Variants of a minibinder against Drosophila C3G

The starting design was a helical minibinder of 93 residues that laid its first two helices across a largely helical surface of guanine nucleotide-releasing factor 2 (C3G) from Drosophila melanogaster. All structures and binding effects here were model predictions, and experiments might show otherwise.

Target sequence: KSLEIAEQMTLLDAELFTKIEIPEVLLFAKDQCEEKSPNLNKFTEHFNKMSYWARSKILRLQDAKEREKHVNKFIKIMKHLRKMNNYNSYLALLSALDSGPIRRLEWQKGITEEVRSFCALIDSSSSFRAYRQALAETNPPCIPYIGLILQDLTFVHVGNQDYLSKGVINFSKRWQQYNIIDNMKRFKKCAYPFRRNERIIRFFDNFKDFMGEEEMWQISEKIKPR

Starting design: SEAEIAKLILKLLLEIAKLLIRYAREIAEKGDLESAIEILENAIEWAKSALKIAEKALEELGDPEAKELIREAEELIKEAEKLIEELKREKEK

Structure prediction before any mutation:
């Protein structure tokens, strides 16, 4: 039931995203100090846990046919996430399917082509142009990719001085900050109309038993020796 | 317009300073006095930027709205500075 899974992942993501306060994002962009941004940390940790859980789920399967079956299920979930404008979980799962340990395992051409197609959305060439265009056309409810929000705010902070000269405010810097924050505020007000399934929510809220990077590479190399 | 953009920026600067002060109080209540002080120092930076914009608007354009915004920015700076002093005394105990 890929649709129901995508809906519940999105409900959990929305709850975590909504708790992030604007000061947290601004402070993190300035100095990357996690102590001042606890709700942001929980959200980004959930992104990483989801990605590593997906990788672990695939790599633990000894049968190649079963691994392919699970990858196809993740692809179906990602298609639903994209349709409901949950870019954050979409990218978390994409990062799993495109990770080194997973990508190097030879997949059917159909799977490889779909993953490559999904990667086009987050192509970093031209400053994430495809993603930014998609987001600009997106109406709430939406969960944007938090990593790009943080990157944009960090870039504006590092790349621009507050004053152009003595007593002259850098309005361009402040205008860029305004636009990023305003857009984030617009999406923080989103509500998804999905019915909550506590069993599924509890599962994703309590990710357990996932591998570290070294273990994943070891298993990947056992499956397909160099 | 340039004037409309400047007003949005001024409102943002004051809003962020207020949010940072509130957030610092929350952090201090949880016991992290050092982070709260750093956040208040950040809030002062935002409020000082607002103050400079409002002062220029009053001086160059005679905008009466700027006078109230100057007062607001000055009050936020004083509030943050007072709280920093209180937290430093509490930290030293």

Early in helix 1, binder Ile5, Leu8, Ile9 and Leu12 covered an aromatic patch formed by target Phe171, Trp175 and Tyr178. Further along, binder Ile16, Leu19, Leu20 and Tyr23 met a second patch around target Pro23, Leu26 and Leu27. Helix 2 ran from target Lys36 toward the loop bearing target Tyr163 and Ile169. Each candidate was compared with the parent sequence, meaning the best design up to that point.

1. I5M/I39F left predicted binding about the same and was not kept. In helix 2, binder Phe39 touched target Pro23 as well as Leu27, which isoleucine had already reached. In helix 1, binder Met5 gave up the contact with target Trp175. The binder shifted and its Glu15 lost a salt bridge to target Lys185, so gains and losses may have cancelled.

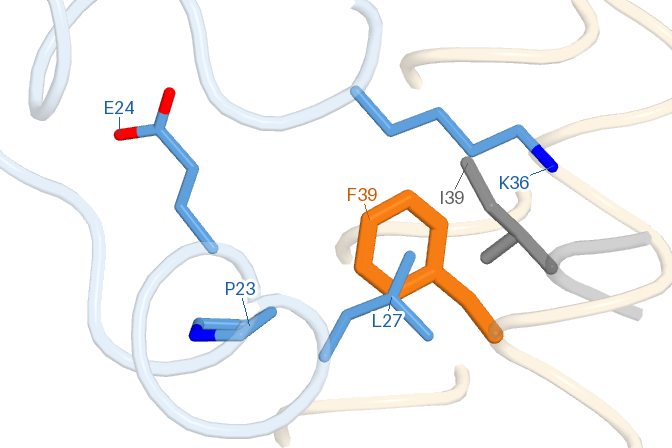
The I39F edit beside target Pro23, Glu24, Leu27 and Lys36, with the old side chain in gray, the new one in orange and target residues in blue. Dashes in these pictures mark polar contacts in a single prediction; the text counts only contacts that most of the models share.

2. With I39Y/S49F, predicted binding was essentially unchanged, and the starting design remained the parent sequence. Binder Tyr39 extended from target Leu27 to Pro23 and Glu24 and hydrogen-bonded to the backbone of target Lys36. Binder Phe49 traded serine's hydrogen bonds to target Tyr163 and Arg174 for packing against Asp162 and Arg174. Binder Ile5 and Ile9 both left target Trp175, which perhaps offset the added contacts.

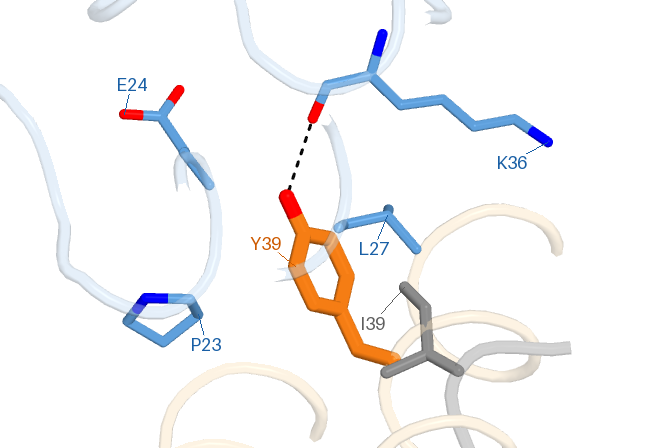
The I39Y edit with target Pro23, Glu24, Leu27 and Lys36.

3. I27K/S49I was a better predicted binder and became the parent sequence. In helix 1, binder Ile27 had made no lasting contact, whereas Lys27 formed a salt bridge with target Glu35. In helix 2, binder Ile49 lost serine's hydrogen bonds and only grazed target Tyr163, Ile169 and Arg174. The binder also moved, bringing its Ile16 onto target Pro23 and Leu27. A positive charge plausibly suited this acidic edge of the site, though neither edit was tested alone.

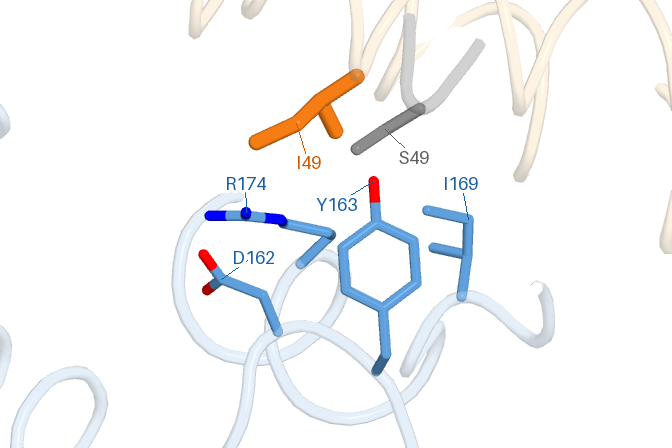
The S49I edit among target Asp162, Tyr163, Ile169 and Arg174.

4. Predicted binding was far weaker for Y23F/I49S, which was dropped. Binder Tyr23 had hydrogen-bonded to target Glu24 and rested against Lys36 and Pro38, while binder Ile49 had made only glancing contacts. The candidate could not be placed reliably on the target. Because the starting design had docked with serine at position 49, loss of the tyrosine hydroxyl was a plausible cause, but the two effects were not separated.

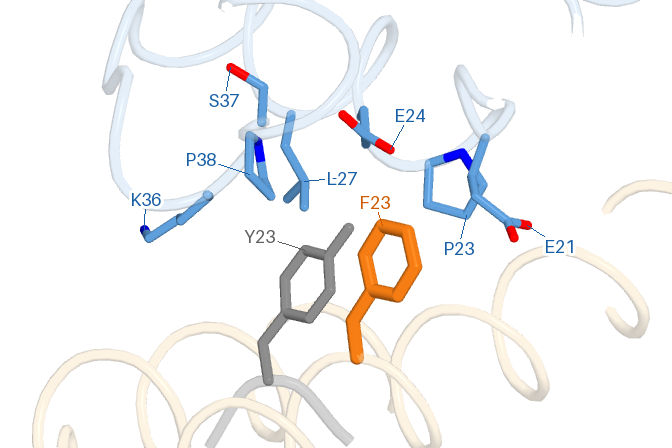
The Y23F edit with nearby target residues, including Glu24, Lys36 and Pro38.

5. I9Y was predicted to diminish binding sharply and was not carried forward. Binder Ile9, in helix 1, had nestled among target Phe171, Arg174 and Trp175. With tyrosine there, the model found no dependable arrangement of the complex. The longer, rigid side chain may have disturbed how this end of the helix sat on the aromatic patch.

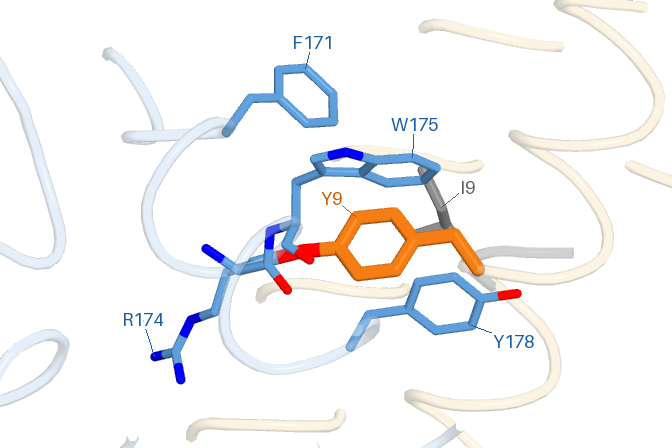
The I9Y edit near target Phe171, Arg174, Trp175 and Tyr178, with the old binder laid onto the new pose.

6. The I16M/N42Q candidate was expected to be a weaker binder, so the parent sequence stood. Binder Ile16, midway along helix 1, had lain against target Pro23, Leu26 and Leu27, and binder Asn42 in helix 2 had brushed target Lys30, Asp31 and Lys36. Both replacements were longer and more flexible, which can make side chains costlier to fix in place. The candidate's position was too uncertain for contacts to explain the result.

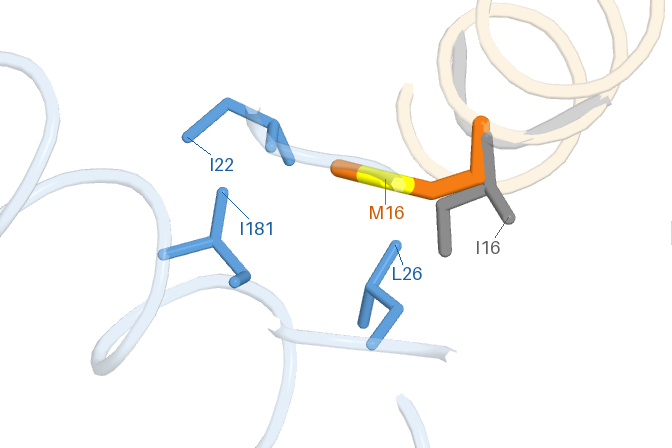
The I16M edit near target Ile22, Leu26 and Ile181, with the old binder overlaid on the new pose.

7. N42L gave a poorer predicted binder and was set aside. Binder Leu42 replaced asparagine's faint contacts with packing against target Leu27, but the binder moved. Its Glu15 regained the salt bridge to target Lys185, its Leu12 exchanged target Leu26 for Ile181, and its Ile16 exchanged target Pro23 and Leu27 for Ile22. Leucine may have added too little packing to make that rearrangement worthwhile.

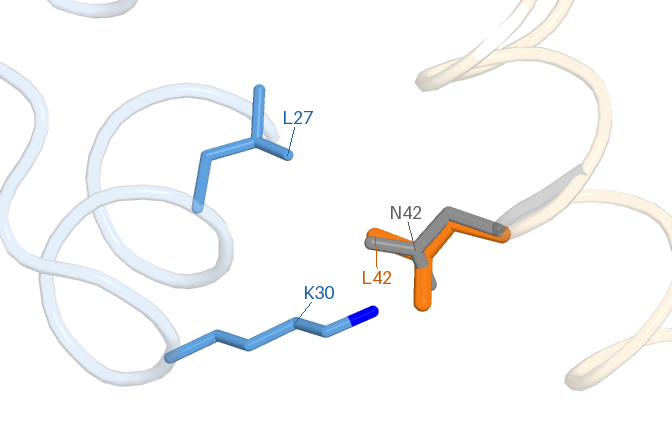
The N42L edit beside target Leu27 and Lys30, with the old binder superimposed on the new pose.

8. For I9W, predicted binding was much weaker, and isoleucine stayed. The fit of binder Ile9 against target Phe171, Arg174 and Trp175 gave way to a complex that could not be modelled with confidence. Together with I9Y, this suggested that large aromatic rings were poorly suited to the position, despite its aromatic neighbours.

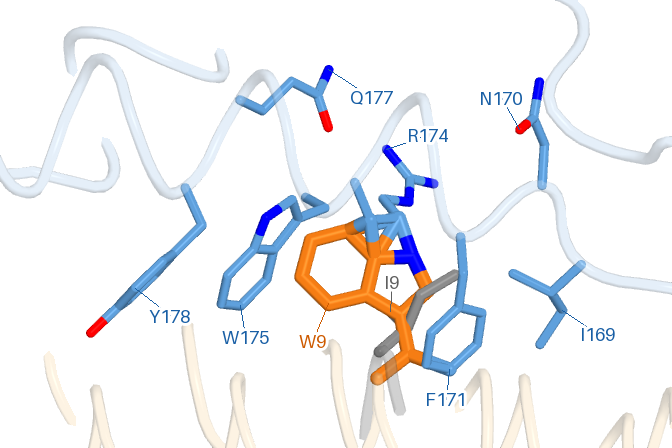
The I9W edit with target residues including Phe171, Arg174 and Trp175, the old binder laid onto the new pose.

9. N42F/K52E was predicted to boost binding greatly, and both helix 2 edits entered the parent sequence. Where asparagine had hardly reached the target, binder Phe42 lay against target Leu26, Leu27 and Lys30. Binder Lys52 had touched target Ile169, whereas Glu52 leaned on target Tyr163 and hydrogen-bonded to it. The binder shifted, with several of the contact changes seen for N42L, including the restored salt bridge to target Lys185. The broad ring may have covered this surface more fully than leucine could, but its contribution could not be separated from that of the glutamate.

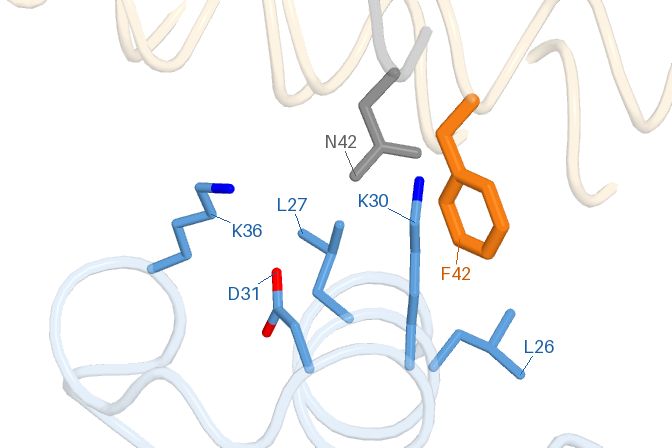
The N42F edit with target Leu26, Leu27, Lys30, Asp31 and Lys36.

10. L12V/Y23V was a far poorer predicted binder and was discarded. Binder Leu12 had contacted target Tyr178 and Ile181. Binder Tyr23 had spread over target Glu21, Pro23, Glu24 and Leu27 while hydrogen-bonding to the Lys36 backbone. No trustworthy placement emerged for the candidate. Valine was probably too short to maintain the packing at one or both of these helix 1 sites, and it had no hydroxyl to offer.

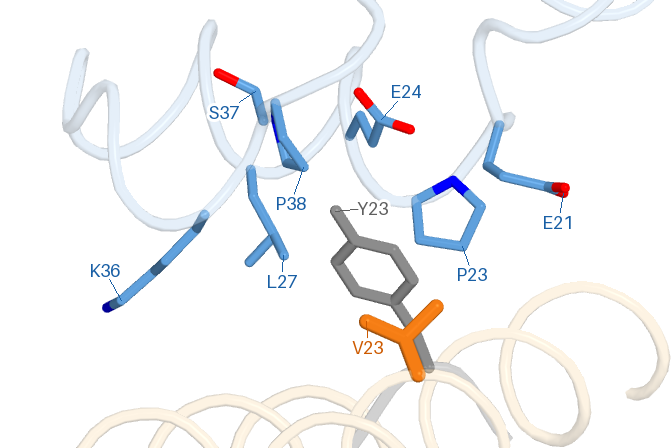
The Y23V edit with target residues including Glu21, Pro23, Glu24, Leu27 and Lys36.

11. Predicted binding was stronger with I5F/L12F, which became the parent sequence. Binder Phe5 kept isoleucine's contact with target Trp175 and added Phe171. Binder Phe12 kept leucine's contacts with target Tyr178 and Ile181 and added Gln177. Binder Ala6 also met target Phe171, and binder Trp46 reached target Gln177. As a pair, the rings appeared to cover the aromatic patch more completely.

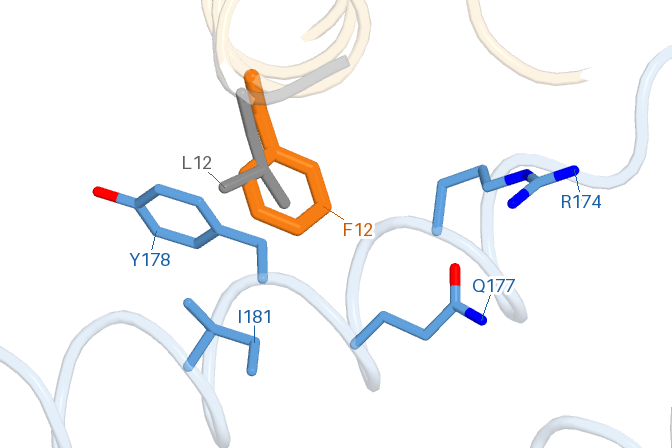
The L12F edit beside target Arg174, Gln177, Tyr178 and Ile181.

12. F5Y/E15W made no appreciable difference to predicted binding and was not adopted. Binder Tyr5 stayed on target Trp175 but lost Phe171. Further along helix 1, binder Trp15 replaced glutamate's salt bridge to target Lys185 with packing against Ile181 and Lys185. The extra buried surface may have roughly repaid those losses.

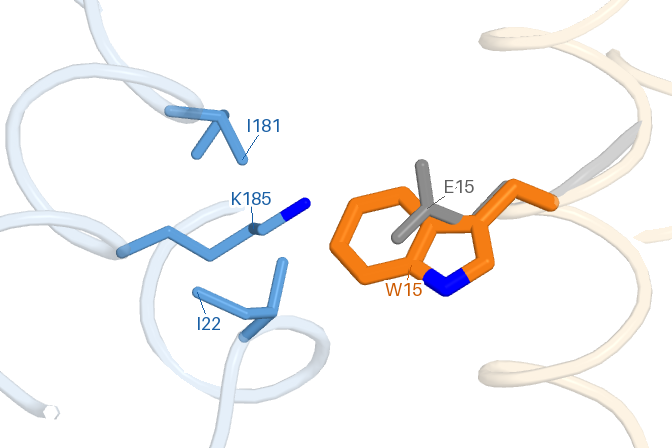
The E15W edit with target Ile22, Ile181 and Lys185.

13. I9Y/F12T was expected to be a much weaker binder, and the parent sequence was retained. Here binder Tyr9 kept isoleucine's contacts with target Phe171, Arg174 and Trp175 and added a hydrogen bond to the Phe171 backbone. However, binder Phe5 and Ala6 came off target Phe171, and binder Leu8 left target Trp175. The small, polar binder Thr12 held target Tyr178 but lost Gln177 and Ile181. Either edit could have loosened the packing along this end of helix 1.

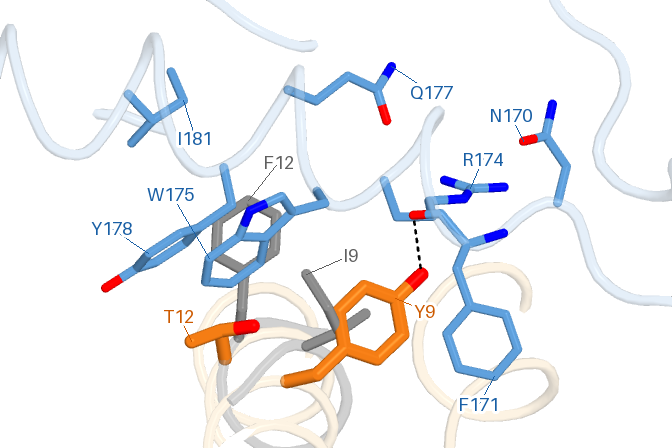
The I9Y/F12T edits with target residues including Phe171, Trp175, Gln177, Tyr178 and Ile181.

14. W46L/E52M was predicted to diminish binding slightly and was not kept. In helix 2, binder Trp46 had spanned target Leu26 and Gln177, whereas Leu46 only skimmed target Arg174. Binder Phe42 also lost target Leu26. Binder Met52 gave up the hydrogen bond to target Tyr163 but lay against Tyr163, Gly167 and Ile169, which may have softened the loss.

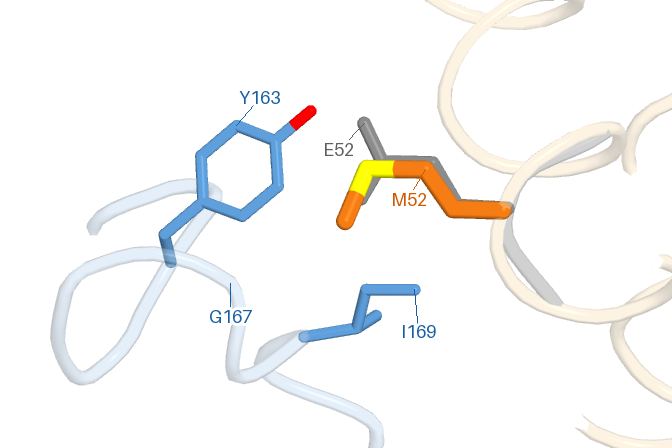
The E52M edit beside target Tyr163, Gly167 and Ile169.

The best design overall was candidate 11, which carried I5F/L12F/I27K/N42F/S49I/K52E. It was a far better predicted binder than the starting design, and its interface was modelled with confidence.

Final design: SEAEFAKLILKFLLEIAKLLIRYAREKAEKGDLESAIEILEFAIEWAKIALEIAEKALEELGDPEAKELIREAEELIKEAEKLIEELKREKEK

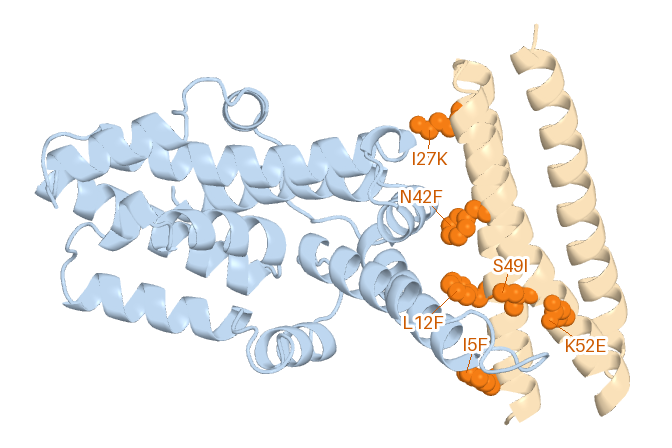
The whole final complex, with the target in pale blue, the binder in pale orange and side chains that differ from the start as orange spheres.

Against this target, the predictions favored broad hydrophobic coverage of two patches, with polar contacts around the edges. On the patch around target Phe171, Trp175 and Tyr178, they preferred phenylalanines at binder positions 5 and 12, tested together, flanking a compact Ile9. On the patch around target Pro23, Leu26 and Leu27, the best arrangement combined aliphatic binder Ile16, Leu19, Leu20 and Ile39 with the rings of Tyr23, Phe42 and Trp46. Binder Tyr23 also supplied a hydrogen bond to the target backbone.

At the edges, the favored design paired binder Glu15, Arg22 and Glu38 with target Lys185, Glu21 and Lys36, respectively. Binder Lys27 ended up hydrogen-bonded to the backbone of target Glu35, binder Glu52 bonded to target Tyr163, and binder Ile49 rested on target Asp162 and Ile169.

The predictions most clearly disfavored large aromatics at binder position 9, and they also went against leucine at 42. Paired edits argued less directly against shrinking positions 12 or 46, replacing Tyr23, or placing flexible side chains at 16 and 42. Candidates with aromatic rings at 15 or 39 made new contacts but showed no net gain in predicted binding.